# Designing a minibinder against ATP synthase subunit delta

The target is ATP synthase subunit delta from *Helicobacter hepaticus*.

Target sequence: MFNIISKKYTQALVDSGSNLDETLSILKGLSLALKDKRNADIIASPFLSKTQKEQFLLESVGKVDMKLQNFFRLLAQSDRILLIPYISDELERRLLARKKEYAATLTAKESLDTKTLEKIQDSLAKKLGVKLSIKQRLSEVDGIKLSVEDLGIEVSFSKERFSNDLKHHILKAL

Starting binder sequence: SSESEVLDEFEDLLEELKEAKENGESEEAVAAIYEKIEEFAEENSEKDPIAFEIFGLLFIIEFLLD

The two are predicted to dock like this:
């Protein structure tokens, strides 16, 4: 599971004493750049050495502090530059947790407007007593799901489940 | 909202239920609101499935999640 490896690299960044907010900004930029097939192909190429990939990476980020340069060298020499998106996501989750702010993922078949997302976010945040940062993910499967991975929370809904639950509450009140 | 009057009505019913519970209204009054919700859902869940799903999620968060 690449999740374990990405967590180890993220812990090394946290332990390094680098400016983590600035580091996250740089990692997010690199993550976006790696979505470009041209850049991904360069990094995956068997015709480039690890040192050449390292140089490409360091040139792409420009001037950064020595600790962060050494981190990128470590990734390149381990052939793990493509883990940067996963490291970025893990670092973001850790920084949010320091602020008692957690990432929430809403999964639905269609995109919801911002006002609706804020209602859902605020309802769950109030119930849990934390700050939430909600993001959408589209799914081909029917239904709606809201999860907060770092708190171990998942809320899902189906029409059949709701009808059964509602009947139960009516009978209980009688 | 502008996309769904169904969602707006569901949200109004949720607020009615919330207020009834907060005010300590009778079990009969609360049950009557649940019946309104069930009737509205039966009439409208097929008309706007995403609005019904949003309502269902909000209902679970507000009343079923401990």
């Amino acid at each position: 599971m690449f999740n374990i490896i990405s967590k180890k690299y993220t812990q090394a960044l946290v332990d390094s004493g680098s400016n983590l907010d600035e580091t996250l900004s740089i990692l997010k930029g690199l993550s976006l750049a790696l979505k470009d097939k041209r850049n991904a192909d360069i990094i995956a190429s068997p015709f480039l050495s690890k040192t050449q990939k390292e140089q490409f990476l360091l040139e792409s980020v420009g001037k950064v502090d020595m600790k962060l340069q050494n981190f990128f060298r470590l990734l390149a020499q381990s052939d793990r530059i493509l883990l940067i998106p996963y490291i970025s996501d893990e670092l973001e989750r850790r920084l949010l947790a320091r602020k008692k702010e957690y990432a929430a993922t809403l999964t639905a078949k269609e995109s919801l407007d911002t006002k609706t997302l804020e209602k859902i976010q605020d309802s769950l945040a109030k119930k849990l007593g934390v700050k939430l940062s909600i993001k959408q993910r589209l799914s081909e499967v029917d239904g709606i799901k809201l999860s907060v991975e770092d708190l171990g929370i998942e809320v899902s809904f189906s029409k059949e489940r709701f009808s059964n639950d509602l009947k139960h509450h009516i009978l209980k009140a009688l | 909202s502008s996309e769904s009057e169904v969602l707006d009505e569901f949200e109004d019913l949720l607020e009615e239920l919330k207020e009834a519970k907060e005010n300590g209204e009778s079990e009969e009054a609360v049950a009557a609101i649940y019946e309104k919700i069930e009737e509205f859902a039966e009439e409208n869940s097929e008309k706007d499935p995403i609005a019904f799903e949003i309502f269902g999620l909000l209902f679970i968060i507000e009343f079923l999640l401990d």

All structures and changes in binding described here are computed, not measured.

## Isoleucine 54 to tryptophan

Given the swap of binder isoleucine 54 to tryptophan, the mutant is expected to bind less well than the starting design. Ile54, in the third helix, rests against target Leu112 and Thr116. Tryptophan keeps both and reaches target Ile120, but binder Glu62 loses its backbone hydrogen bond to target Lys127, suggesting that the bulky ring displaces the helix.

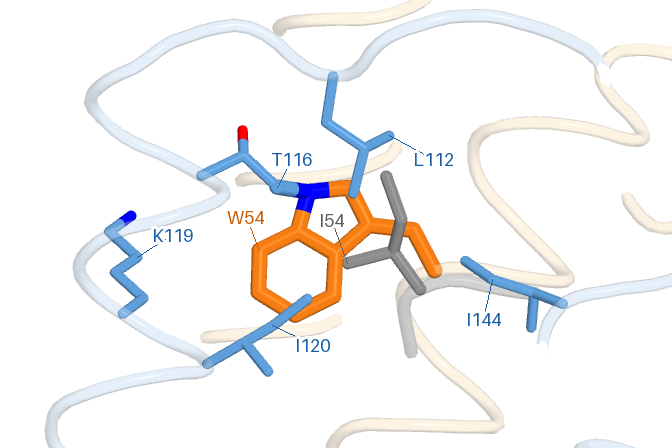
Isoleucine 54 (gray) to tryptophan (orange), with target Leu112, Thr116 and Ile120 in blue. The close-ups each come from a single predicted structure, whose polar contacts are dashed; the text follows the consensus of the predictions, so the two can differ.

## Glutamate 46 to leucine and leucine 58 to alanine

With glutamate 46 changed to leucine and leucine 58 to alanine, the predicted grip is far looser. Loop residue Glu46 only grazes target Lys159, while Leu58 covers target Ile120. Losing that hydrophobic cover is a plausible cause, but the mutant cannot be placed reliably on the target, and neither swap is isolated.

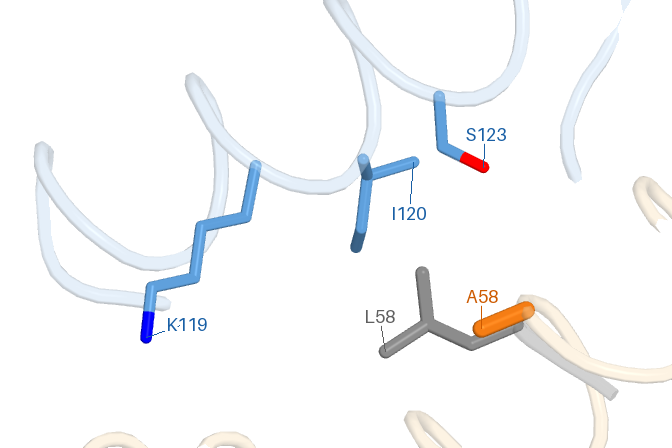
Leucine 58 to alanine, near target Lys119, Ile120 and Ser123.

## Phenylalanine 55 to leucine and isoleucine 61 to glutamate

Swapping phenylalanine 55 to leucine and isoleucine 61 to glutamate results in a large loss of predicted affinity. Originally, Phe55 meets target Phe162, and Ile61 meets target Ser123 and Leu124. No dependable arrangement emerges for the mutant; removing a ring, putting charge beside leucine, or both could be responsible.

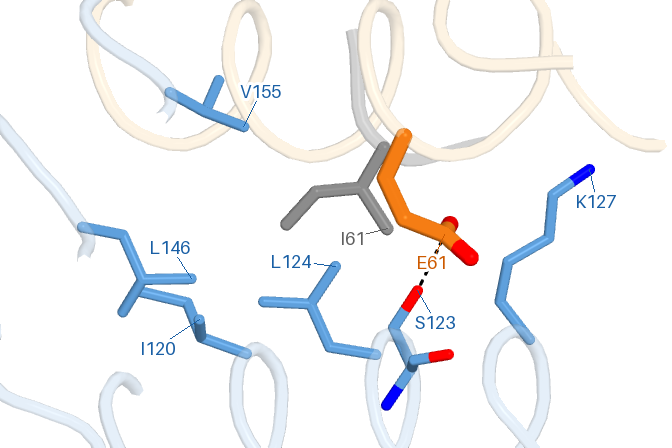
Isoleucine 61 to glutamate, near target Ser123, Leu124 and Lys127.

## Isoleucine 50 to leucine

Given isoleucine 50 to leucine, the mutant is expected to bind about as well as the current lead, still the starting design. Both side chains lie against target Glu110 and Leu112, so this site early in the third helix appears to tolerate different branching.

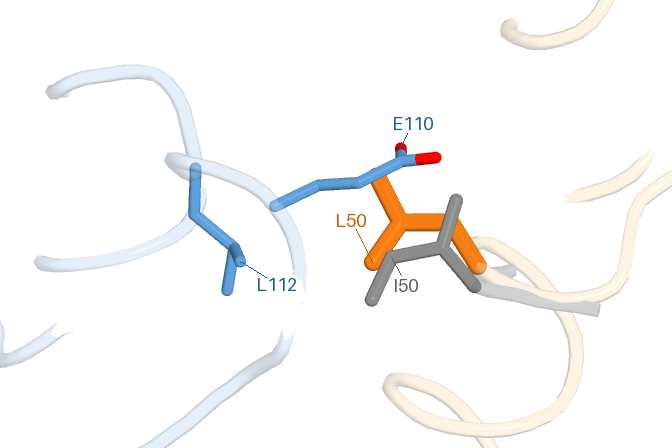
Isoleucine 50 to leucine, beside target Glu110 and Leu112.

## Isoleucine 54 to glutamine

The isoleucine 54 to glutamine mutant has a looser modelled grip. Glutamine still touches target Leu112 and Thr116, but binder Ile50 and Glu53 part from target Leu112 and Ile144, respectively. Alongside the tryptophan result, this suggests a preference for a compact hydrophobic residue.

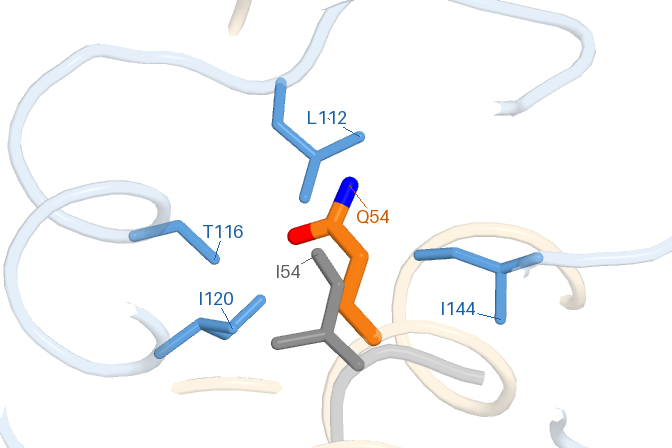
Isoleucine 54 to glutamine, with target Leu112, Thr116 and Ile144.

## Glutamate 35 to glutamine

After swapping glutamate 35 to glutamine, predicted affinity is essentially neither gained nor lost. Either residue, in the second helix, merely brushes target Ile170, which may explain why removing the charge matters little. The starting design remains the current lead.

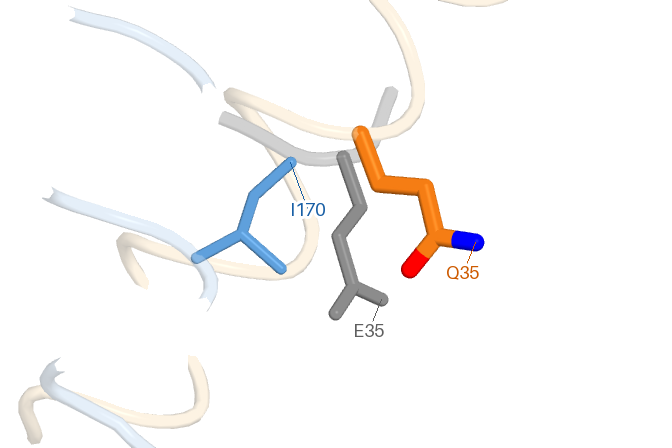
Glutamate 35 to glutamine, near target Ile170.

## Phenylalanine 52 to tyrosine

Given phenylalanine 52 to tyrosine, the mutant is expected to far surpass the current lead in binding, and the swap is carried forward. Phe52, in the third helix, contacts target Phe157, Lys159 and Phe162; tyrosine retains only the two aromatic partners. Meanwhile, binder Leu7 in the first helix settles against target Thr116 and Lys119. The added hydroxyl may favor a different seating of the binder, although other contacts disappear and the size of the gain is not readily explained.

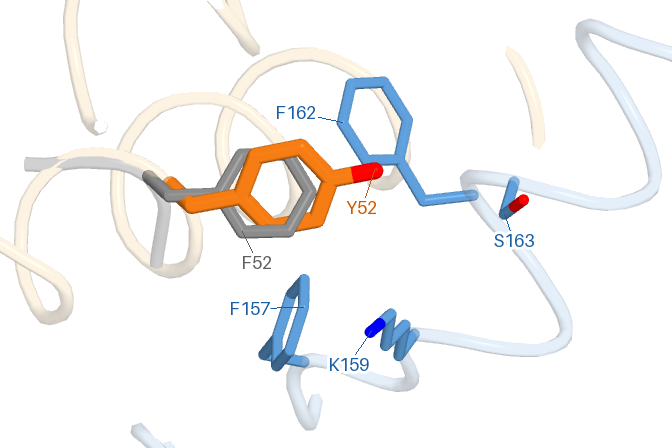
Phenylalanine 52 to tyrosine, with target Phe157, Lys159 and Phe162.

## Leucine 64 to glutamine

The leucine 64 to glutamine mutant's computed grip is looser than before. In the current lead, Leu64 ends the third helix against target Arg161 and Asp165, with a backbone hydrogen bond to that arginine. Glutamine trades these for a hydrogen bond to the aspartate, apparently too little compensation, and binder Ile60 also leaves target Arg161.

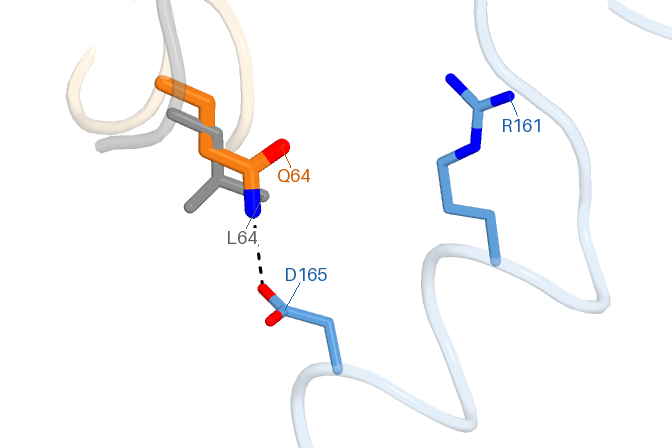
Leucine 64 to glutamine, beside target Arg161 and Asp165.

## Isoleucine 50 to glutamine

As a result of swapping isoleucine 50 to glutamine, predicted affinity is lost. Ile50 now sits against target Glu110 and Ile144, whereas glutamine hydrogen-bonds to the backbone of target Glu110 and touches target Leu112. The new bond may not repay the cost of taking an amide out of water.

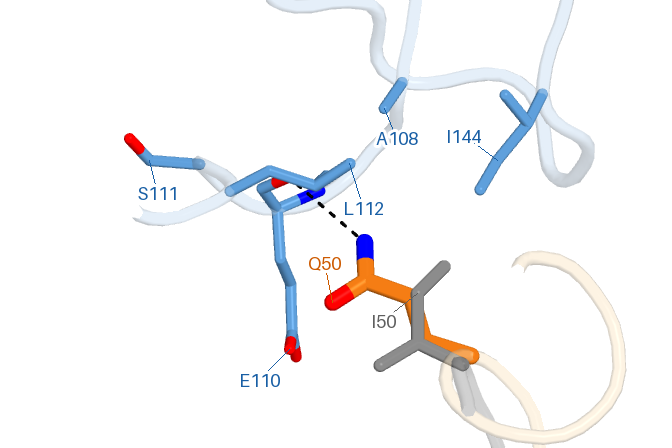
Isoleucine 50 to glutamine, with target Glu110, Leu112 and Ile144.

## Isoleucine 60 to methionine and isoleucine 61 to threonine

Given isoleucine 60 to methionine and isoleucine 61 to threonine, binding is expected to fall far short of the current lead's. Methionine preserves contact with target Phe157 and Arg161, while threonine keeps target Leu124 but loses Ser123. Binder Leu64 also loses its hydrogen bond to target Arg161. Both mutants with a polar residue at 61 fare badly, hinting at a hydrophobic requirement, though each carries a second swap.

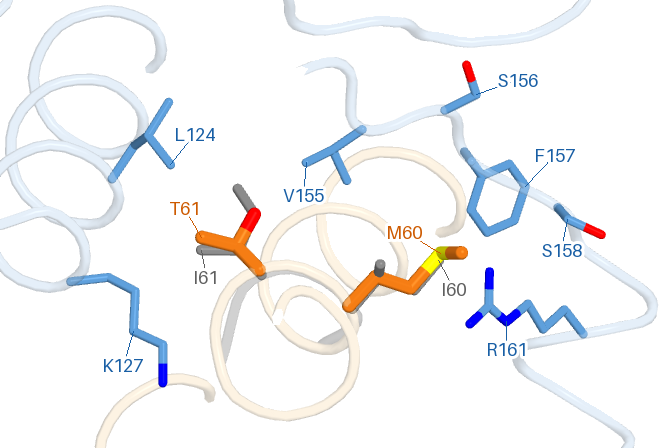
Isoleucine 60 to methionine and isoleucine 61 to threonine, with target Leu124, Phe157 and Arg161.

## Glutamate 53 to asparagine

The glutamate 53 to asparagine mutant is predicted to hold the target far more loosely. Like glutamate, asparagine contacts target Ile144 and Phe157, and it adds Gly143, but binder Leu7 comes away from target Thr116 and Lys119. The shorter side chain may draw the binder into a less favorable position.

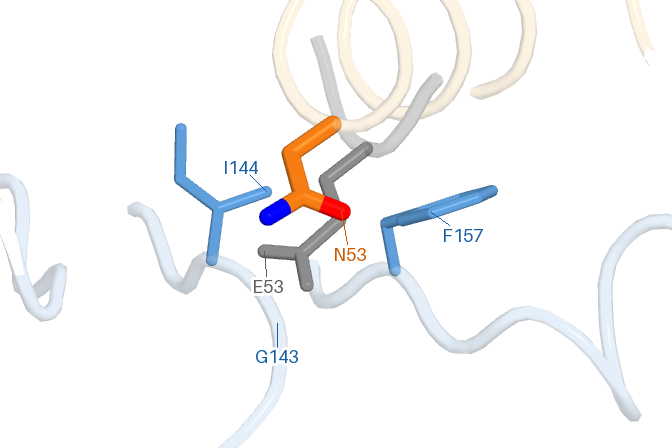
Glutamate 53 to asparagine, beside target Gly143, Ile144 and Phe157.

## Glutamate 35 to arginine and serine 45 to glutamate

Swapping glutamate 35 to arginine and serine 45 to glutamate brings a gain in predicted affinity, and both join Tyr52 in the current lead. Residue 35 lies against target Ile170 before and after. Ser45, at the end of the second helix, has no consistent partner, whereas glutamate forms a salt bridge with target Lys159, which binder Tyr52 now also touches. This charge pairing is an appealing explanation, but neither swap is tested alone.

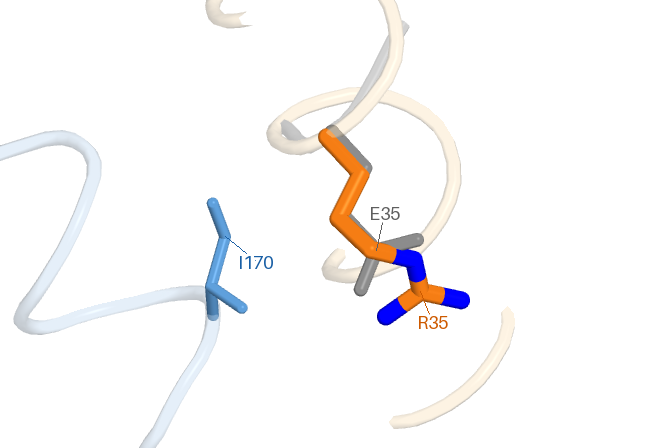
Glutamate 35 to arginine, beside target Ile170.

## Isoleucine 50 to glutamine and glutamate 53 to glutamine

Given isoleucine 50 to glutamine and glutamate 53 to glutamine, the mutant is expected to roughly equal the current lead in binding, and it is not retained. Both positions keep their partners and add hydrogen bonds to the target backbone, Gln50 at Glu110 and Gln53 at Ile144. Since Gln50 alone is unfavorable in the earlier lead, Gln53 may compensate, although the backgrounds differ.

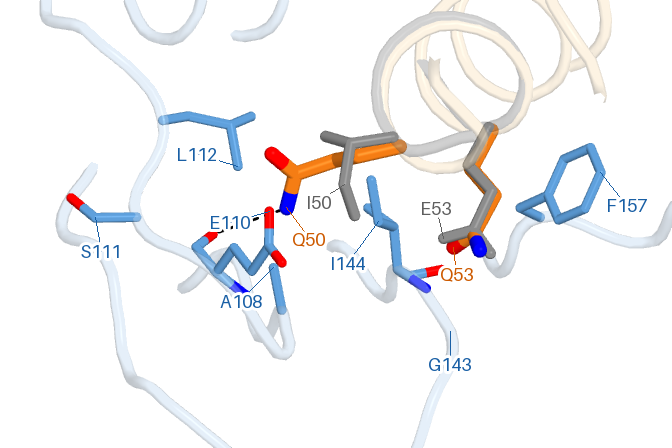
Isoleucine 50 and glutamate 53 each to glutamine, with target Glu110, Leu112, Ile144 and Phe157.

## Glutamate 27 to tryptophan

The glutamate 27 to tryptophan mutant's modelled grip is far looser. Glu27, early in the second helix, scarcely reaches target Lys172 and Ala173, while tryptophan leans on that lysine. The contacts do not account for the loss.

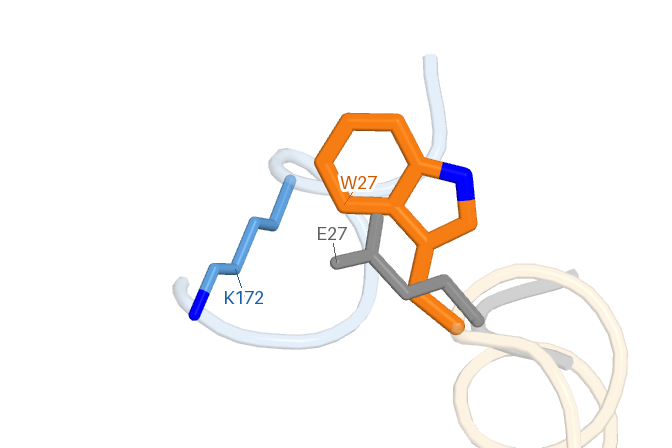
Glutamate 27 to tryptophan, near target Lys172.

## Leucine 57 to isoleucine

Swapping leucine 57 to isoleucine leaves computed affinity about where it is, so leucine stays. From the middle of the third helix, both residues contact target Ile120, Val155 and Ser156, and isoleucine adds Phe157. Similar hydrophobic volume seems sufficient here.

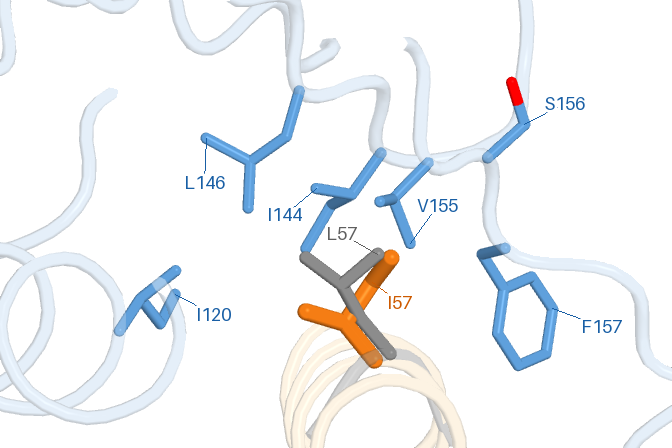
Leucine 57 to isoleucine, among target Ile120, Val155, Ser156 and Phe157.

## Glutamate 3 to methionine

Given glutamate 3 to methionine, binding is expected to roughly match that of the current lead, which is kept. The swap removes a negative charge in the first helix near target Asp113, but methionine only skims target Thr116, which binder Ile54 ceases to touch. The repulsion may be minor, or its relief offset.

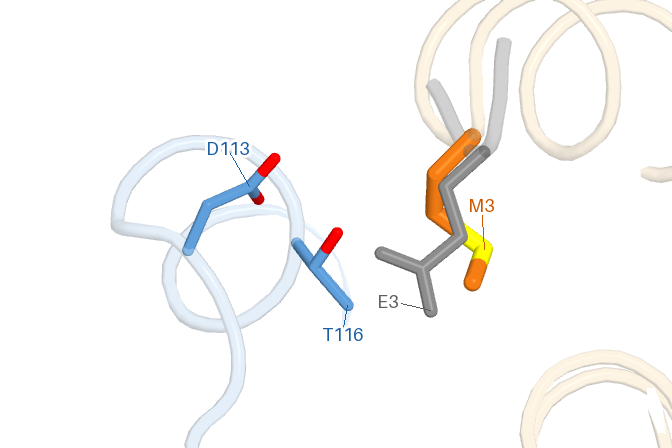
Glutamate 3 to methionine, near target Asp113 and Thr116.

## Tyrosine 52 to aspartate and glutamate 53 to serine

With tyrosine 52 changed to aspartate and glutamate 53 to serine, the predicted grip is far looser. Aspartate loses tyrosine's contact with target Phe162 and hardly reaches Phe157 and Lys159, while serine keeps target Ile144 and Phe157. Losing the aromatic ring probably matters, but shortening residue 53 may contribute too.

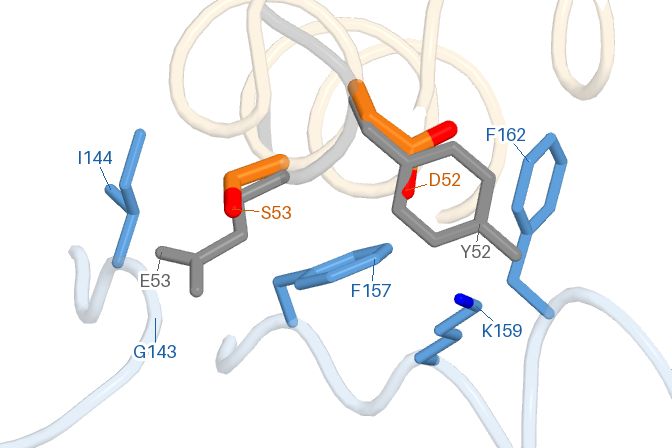
Tyrosine 52 to aspartate and glutamate 53 to serine, with target Ile144, Phe157, Lys159 and Phe162.

## Leucine 64 to glutamate

As a result of swapping leucine 64 to glutamate, much predicted affinity is lost. Leucine's packing against target Arg161 and Asp165 disappears, along with its backbone hydrogen bond, and a negative charge now faces that aspartate. Repulsion could explain why glutamate appears more damaging than neutral glutamine.

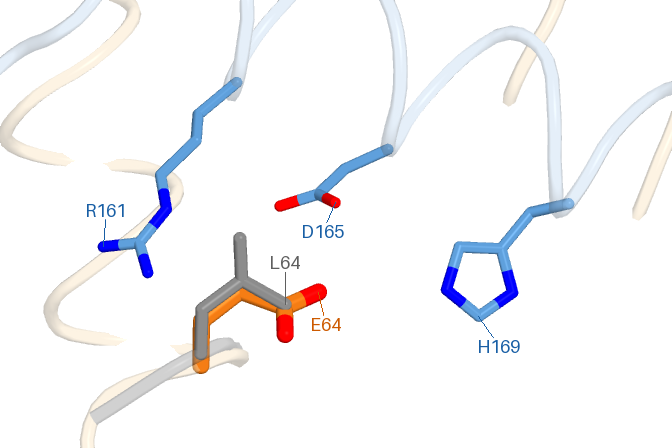
Leucine 64 to glutamate, with target Arg161, Asp165 and His169.

## The resulting design and the target's preferences

The best design combines glutamate 35 to arginine, serine 45 to glutamate and phenylalanine 52 to tyrosine. It is predicted to bind far better than the starting design, with a confidently modelled interface.

Final binder sequence: SSESEVLDEFEDLLEELKEAKENGESEEAVAAIYRKIEEFAEENEEKDPIAYEIFGLLFIIEFLLD

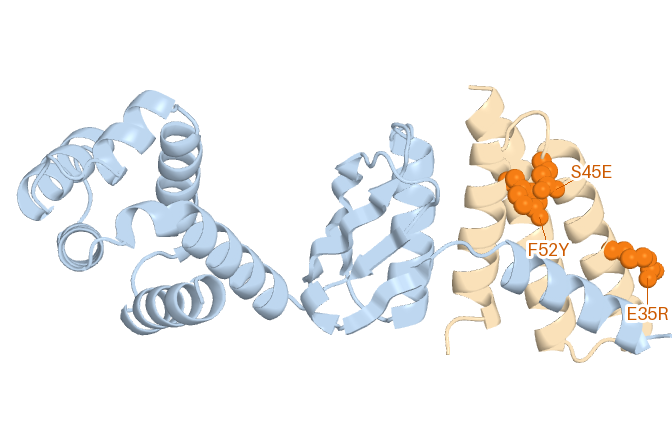
The final complex, with the target pale blue, the binder pale orange and the side chains that differ from the start as orange spheres.

The predictions favor an interface carried by the binder's largely hydrophobic third helix. Tyrosine suits position 52, against target Phe157 and Phe162. Isoleucine or leucine serves at 50 and 57, isoleucine at 54 and leucine at 64, while paired swaps tentatively support keeping Leu58, Ile60 and Ile61. Position 53 appears to need the length of glutamate or glutamine.

The other helices supply flanking contacts. Binder Leu7, Asp8 and Glu11 meet target Lys119, and binder Tyr34 lies against target Leu166, His169 and Ile170. Binder Arg35 and Glu45 are favored together, the latter pairing with target Lys159.

The predictions discourage tryptophan at 27 or 54, glutamine at 54 or 64 or alone at 50, short residues at 53, and especially a negative charge at 64. Added contacts or hydrogen bonds do not reliably improve predicted binding, particularly when they replace hydrophobic packing.